Q: The target is isoform 2 of glycine N-acyltransferase from therian mammals, or possibly one domain of it: MMLPLQGAQMLQMLEKSLRKSLPASLKVYGTVFHINHGNPFNLKAVVDKWPDFNTVVVCPQEQDMTDDLDHYTNTYQIYSKDPQNCQEFLGSPELINWKQHLQIQSSQPSLNEAIQNLAAIKSFKVKQTQRILYMAAETAKELTPFLLKSKILSPNGGKPKAM

The starting minibinder has 93 residues: MTIEEIRKRVEESLKALEGLPPRERSRLGRELFDELIEKVKERLGELTIDEAQDLIRKFMIFYKFLPPDDRDIEDKWDMLSDIVTLYIFVLRR

The predicted pose of the binder on its target:
């Protein structure tokens, strides 16, 4: 079950809910903030149910994903209130095009198992990078580390020329 | 450099790169990208939401103008985008 959020009211409700879930929601919250401020990156938010959603995915419009090899464009940002039970939703080909090179971004280590399981099921190689961002003092103590993870997923046999 | 000067320099850099052969674009583009990112980091406290979004968008175009398999540039872009975004709504609120 997937529900694109298309109204300003629903997206503002989503932003408020995501703010309450910080820091686990950090990556998705930041992107939904930009969606609600002119949406200059032309992104959309999709949830598993509404208004009591468990999982939200931010992704590009389908017409903007014109190169299956461009994982930079083919980027999905994920937050889940119940990361132990979101794998079926994330595995839907209508939500995520599991036939392209793609990137998954999250600020939740708890999503790692679901993503690794999906990569194995879908026959993807996973490269993971992570960053620690230190937040300076004005709203918190001098340093608050945030862990952001990016997973680049490539189909094992899907490269056009490589075997 | 002021924020407006940085934004103008980014736009001028994109135009200059557009006229170059691919190898020269890659070499010059990396140098310009690295320089401009550091200039933005020096001015994070002065960004409005509109200025931050404009810079993120311009750097996205800048990044896609460079060779697509450059992991170092991709990591720097992601880091800049995250830092700018976090600064305007987490630190300034």
């Amino acid at each position: 079950m997937m529900l694109p959020l298309q109204g300003a009211q629903m997206l503002q409700m989503l932003e408020k809910s995501l703010r309450k879930s910080l820091p686990a929601s950090l990556k998705v919250y930041g992107t939904v903030f930009h969606i609600n401020h002119g949406n200059p990156f032309n992104l959309k938010a999709v949830v598993d149910k509404w208004p009591d959603f468990n999982t939200v995915v931010v992704c590009p419009q389908e017409q903007d994903m014109t190169d299956d090899l461009d994982h930079y464009t083919n980027t999905y940002q994920i937050y889940s209130k119940d990361p132990q039970n979101c794998q079926e939703f994330l595995g839907s080909p209508e939500l995520i095009n599991w036939k392209q090179h793609l990137q998954i971004q999250s600020s939740q280590p708890s999503l790692n198992e679901a993503i690794q399981n999906l990569a194995a099921i879908k026959s993807f190689k996973v490269k993971q990078t992570q960053r620690i961002l230190y937040m300076a003092a004005e709203t918190a103590k001098e340093l608050t580390p945030f862990l952001l993870k990016s997973k680049i997923l490539s189909p094992n046999g899907g490269k056009p020329k490589a075997m | 450099m002021t924020i407006e000067e940085i934004r103008k320099r980014v736009e001028e850099s994109l135009k200059a790169l557009e006229g170059l052969p691919p190898r020269e674009r890659s070499r010059l583009g990396r140098e310009l990208f690295d320089e401009l990112i550091e200039k933005v980091k020096e001015r994070l406290g002065e960004l409005t939401i509109d200025e931050a979004q404009d810079l993120i968008r311009k750097f996205m175009i800048f990044y896609k103008f460079l060779p697509p398999d450059d992991r170092d540039i991709e990591d720097k872009w992601d880091m800049l985008s995250d830092i700018v975004t976090l600064y305007i709504f987490v630190l300034r609120r």

Where do they meet?

A: All structures and binding effects here are computational predictions, with no experimental measurements behind them. Binder helix 3 lies against the target's Phe33, His34, Pro40, Phe41 and Tyr72. Helix 4 also meets Phe33 and His34, covers the target's Leu26, Leu133 and Met135, and forms salt bridges with its Lys27 and Arg131. Each step modifies the parent, the best design so far.

Q: What happens to the binder with tyrosine in place of Ile56, threonine in place of Arg57 and isoleucine in place of Val90?

A: Predicted affinity falls. In the parent, Ile56 and, marginally, Arg57 touch target Phe41 from helix 3, while Val90 meets target Met135 from helix 4. The variant cannot be placed reliably, so the cause is unclear.

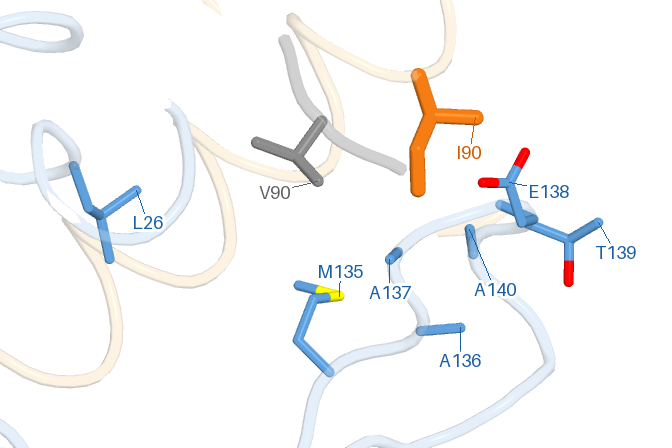
Isoleucine in place of Val90 near target Leu26 and Met135, with the old side chain gray, the new one orange and target residues blue. These views use one predicted model apiece and draw its polar contacts as dashes; the description keeps to bonds found in a majority of the models.

Q: And asparagine in place of Gln53, serine in place of Asp70 and glutamate in place of Val90?

A: The predicted effect is negative, with no dependable binding arrangement. Gln53 hydrogen-bonds to target His34 and the His37 backbone, whereas the binder's loop residue Asp70 has no steady partner. Asparagine may be too short, or glutamate may suit target Met135 poorly.

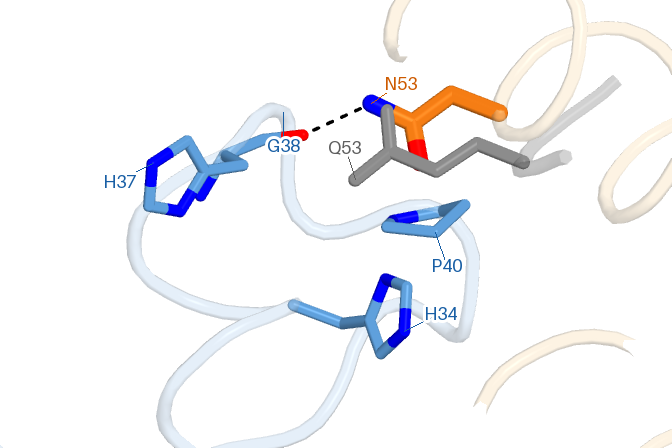
Asparagine in place of Gln53, beside target His34, His37 and Pro40.

Q: What about aspartate in place of Arg57 and tryptophan in place of Phe89?

A: This variant is predicted to bind much more weakly. Phe89, on helix 4, nestles against target Tyr29, Gly30 and Phe33. A larger ring might not fit, but without a trustworthy structure the charge reversal at 57 is also suspect.

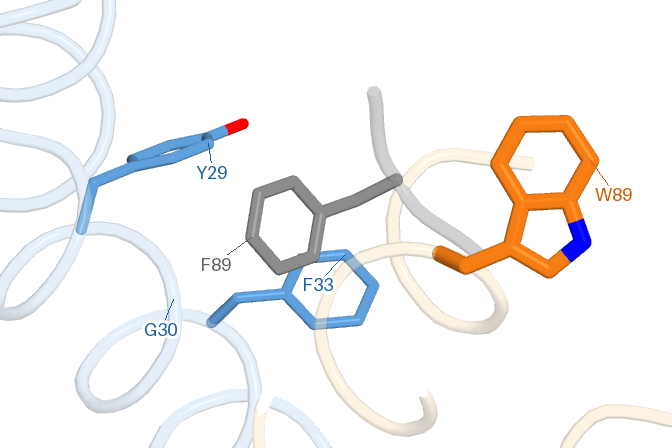
Tryptophan in place of Phe89, overlaid on the parent's pose, with target Tyr29, Gly30 and Phe33.

Q: Arginine in place of Leu86, with tyrosine in place of Phe89?

A: The pair is predicted to destabilize the complex greatly, leaving its geometry uncertain. Leu86 rests against target Leu26 and Leu133, where a charge would probably be costly. Tyrosine's added hydroxyl could also be hard to bury.

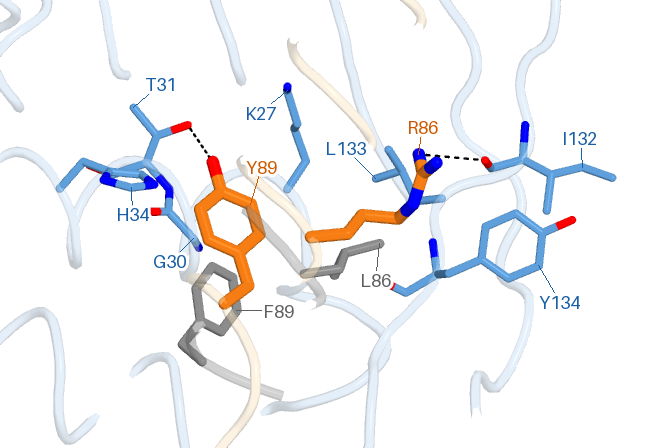
Tyrosine in place of Phe89 and arginine in place of Leu86, near target Lys27, Gly30, His34 and Leu133.

Q: What does phenylalanine in place of Leu91 do?

A: Predicted affinity is about unchanged, and the parent stays. Leu91, near the end of helix 4, touches target Met135, while phenylalanine finds no lasting partner. Binder Val90 also leaves Met135, and Thr85 loses its hydrogen bond to target His34. These contacts appear dispensable here.

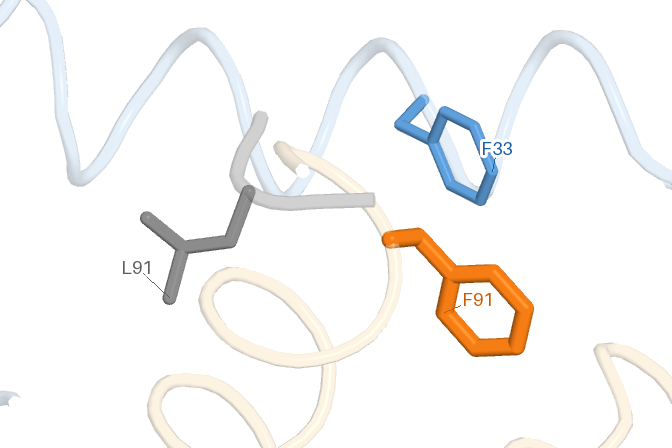
Phenylalanine in place of Leu91, with the parent overlaid on the new pose and target Phe33 drawn.

Q: How about glutamate in place of Arg57 and aspartate in place of Glu74?

A: Predicted affinity falls steeply. Arg57 only grazes target Pro40 and Phe41, and Glu74, on helix 4, hydrogen-bonds to target His71. The shorter aspartate might miss that partner, though no reliable model of the variant confirms it.

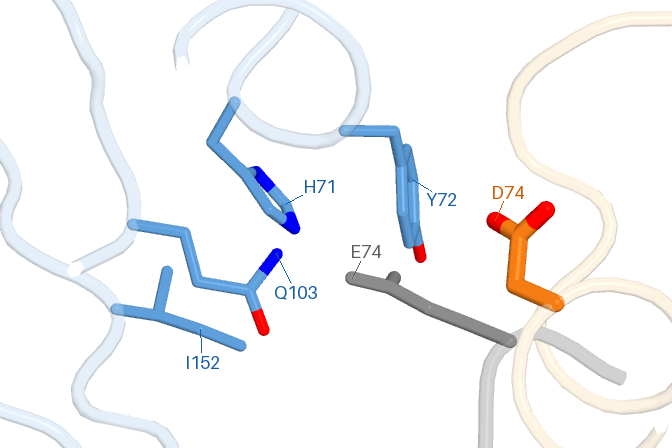
Aspartate in place of Glu74, near target His71, Tyr72 and Gln103.

Q: Glutamine in place of Arg57, leucine in place of Met79 and arginine in place of Phe89?

A: The combination is far inferior by the score, and its position on the target is unresolved. Met79 originally leans on target Arg131. Trading Phe89's aromatic packing for a charge is a plausible cost, but the three effects cannot be separated.

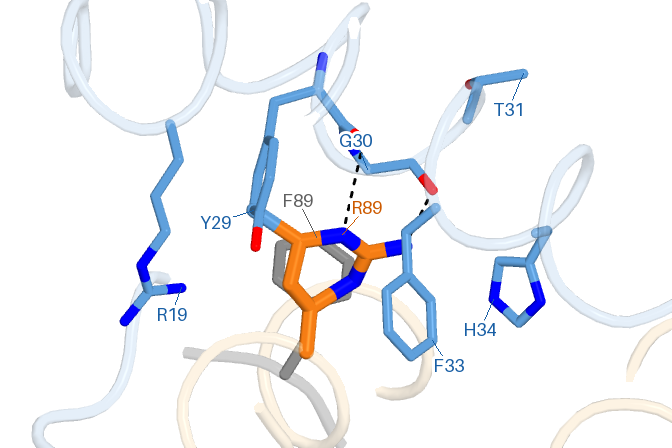
Arginine in place of Phe89, with target Arg19, Tyr29 and Phe33.

Q: What follows from alanine in place of Thr85 and glutamine in place of Arg93?

A: The predicted effect is strongly negative, and no convincing complex emerges. Glutamine removes a positive charge near target Arg19, which looks harmless. Alanine cannot keep Thr85's hydrogen bond to target His34, yet that bond disappears without penalty in the Leu91 step. The contacts leave this result largely unexplained.

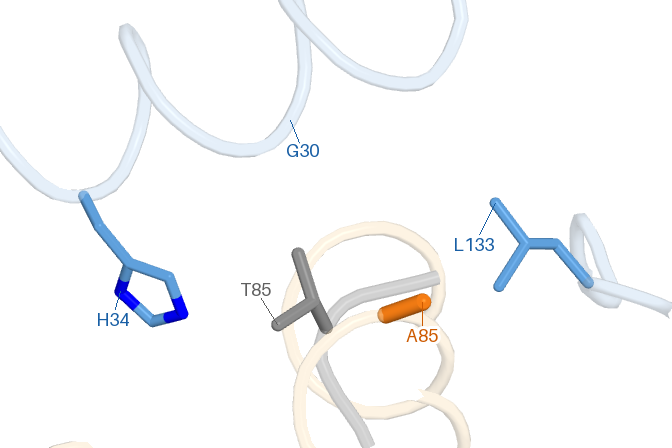
Alanine in place of Thr85, near target Gly30, His34 and Leu133.

Q: And histidine in place of Gln53, leucine in place of Ile56 and tyrosine in place of Lys64?

A: This design is predicted to bind far more weakly, so the starting sequence remains the parent. Its new contacts are uncertain. Tyrosine cannot reproduce Lys64's salt bridge to target Asp70, and the other helix 3 substitutions may disturb the fit against target His34 and Phe41.

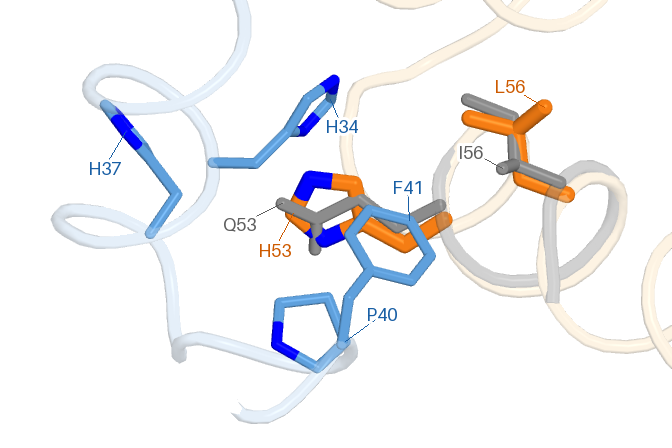
Histidine in place of Gln53 and leucine in place of Ile56, overlaid on the parent's pose, beside target His34 and Phe41.

Q: What about lysine in place of Met60 and asparagine in place of Asp78?

A: Predicted affinity rises, and both are carried forward. Residue 60 moves from target Phe41 to Tyr72. Asn78, on helix 4, still lies against target Arg131 and adds a hydrogen bond to Gln105, while binder Phe89 loses touch with target Gly30. The amide's ability to donate hydrogen bonds may help, though neither substitution is tested alone.

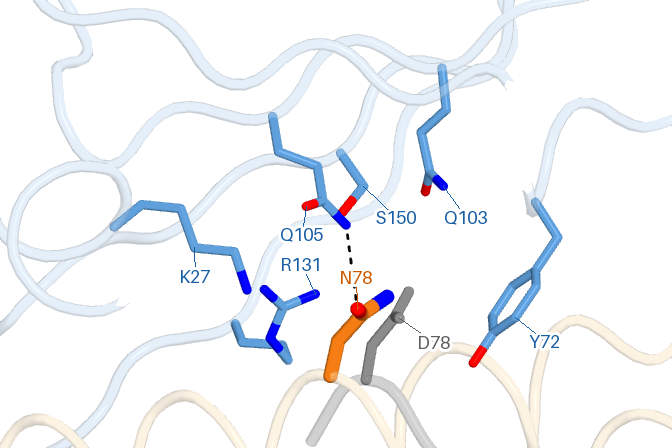
Asparagine in place of Asp78, among target Lys27, Gln105 and Arg131.

Q: On that parent, what does histidine in place of Gln53 do alone?

A: It is predicted to destabilize the complex severely, with no credible placement of the binder. Glutamine links target His34 and the His37 backbone while touching Pro40. A stiffer ring perhaps cannot do the same in this parent's surroundings.

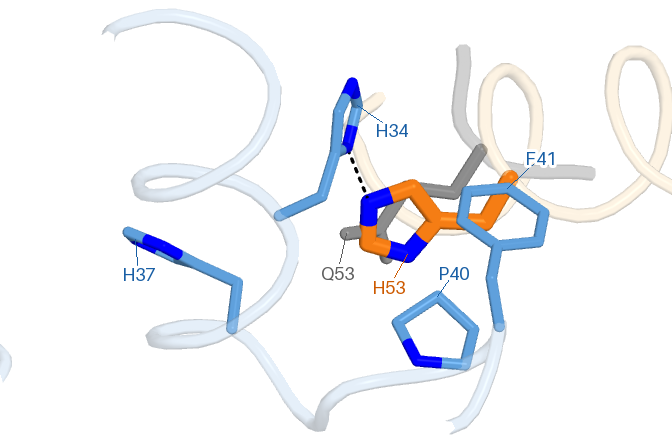
Histidine in place of Gln53, with target His34, His37, Pro40 and Phe41.

Q: And valine in place of Arg57?

A: Predicted affinity rises sharply, giving a new parent. Valine settles onto target Pro40 and Phe41, which arginine merely brushes. Binder Lys60 and Trp77 also reach Phe41, and binder Asp70 gains a backbone hydrogen bond to target Tyr72, although contacts from Ile49 to target His37 and Leu86 to target Leu26 lapse.

This patch seems to prefer a compact nonpolar side chain. The earlier replacements at 57 are all more polar, though each comes with other substitutions.

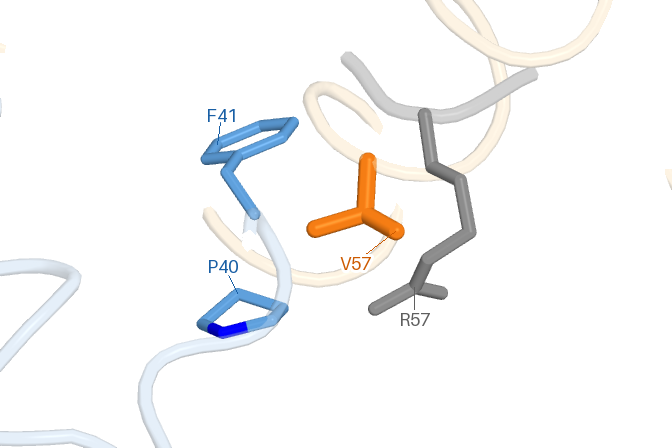
Valine in place of Arg57, beside target Pro40 and Phe41.

Q: What of glutamine in place of Arg71, arginine in place of Asp82 and isoleucine in place of Leu86?

A: The predicted effect is strongly negative. Asp82 forms salt bridges with target Lys27 and Arg131; arginine loses both and lies against Leu26 as the binder shifts. Residue 71 trades a backbone hydrogen bond to target Tyr72 for contact with Thr129, and residue 86 moves from target Met135 and Phe146 to Leu26 and Leu143. Charge reversal is the likeliest cause, but is not isolated.

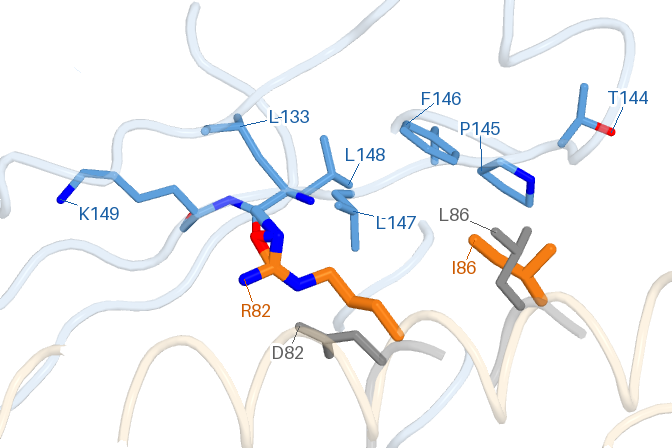
Arginine in place of Asp82 and isoleucine in place of Leu86, with target Leu133, Phe146 and Leu148.

Q: Histidine in place of Gln53, tyrosine in place of Ile56 and arginine in place of Pro67?

A: This design is predicted to bind more tightly and becomes the parent. His53 keeps glutamine's hydrogen bonds and adds packing against target His37 and Pro40. Tyr56 reaches target His34 as well as Phe41, and Arg67 rests on target Tyr72, which proline only skims.

Elsewhere, binder Ile61 meets target Phe41 as Trp77 leaves it, Asp75 pairs with target Arg131, and hydrogen bonds to target Tyr72 and Gln105 disappear. Since histidine alone does badly earlier, its fit probably depends on neighbors such as Tyr56 or Val57.

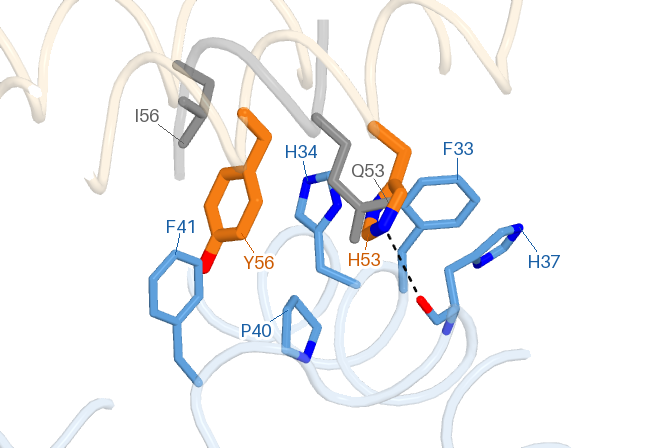
Histidine in place of Gln53 and tyrosine in place of Ile56, with target His34, His37, Pro40 and Phe41.

Q: How about leucine in place of Ile49, asparagine in place of Asp75 and glutamine in place of Arg92?

A: The predicted effect is roughly neutral, so none is kept. Residue 49 stays on target Phe33, and Asn75 gives up the salt bridge to target Arg131. Residue 92, previously unengaged, touches Phe33 and hydrogen-bonds to target Tyr29 and Arg19. The binder shifts, with gains and losses apparently cancelling.

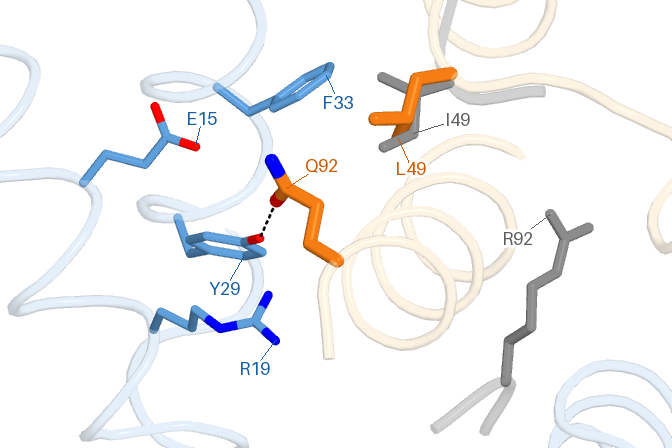
Glutamine in place of Arg92 and leucine in place of Ile49, with the parent overlaid on the new pose, near target Arg19, Tyr29 and Phe33.

Q: Which design is best overall?

A: The one carrying His53, Tyr56, Val57, Lys60, Arg67 and Asn78, which has a confidently modelled interface and is far superior to the start by the score: MTIEEIRKRVEESLKALEGLPPRERSRLGRELFDELIEKVKERLGELTIDEAHDLYVKFKIFYKFLRPDDRDIEDKWNMLSDIVTLYIFVLRR

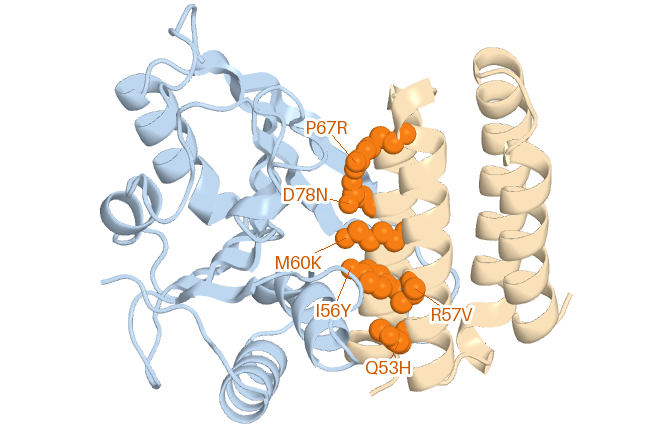
The final complex, with the target pale blue, the binder pale orange and side chains that differ from the start as orange spheres.

Q: What does this target want from a binder?

A: The predictions favor covering target Pro40 and Phe41 with helix 3, most clearly through a compact nonpolar residue at binder position 57. Position 53 should hydrogen-bond to target His34 and His37, with histidine favored only in combination, alongside Tyr56, Val57 and Arg67. Lys60 and Asn78 are supported as a pair.

On helix 4, they favor an acid at 82 facing target Lys27, leucine at 86 against the nonpolar surface, and phenylalanine at 89 beside target Tyr29 and Phe33. They argue against arginine at these three positions and larger rings at 89, although that evidence comes entirely from combined substitutions.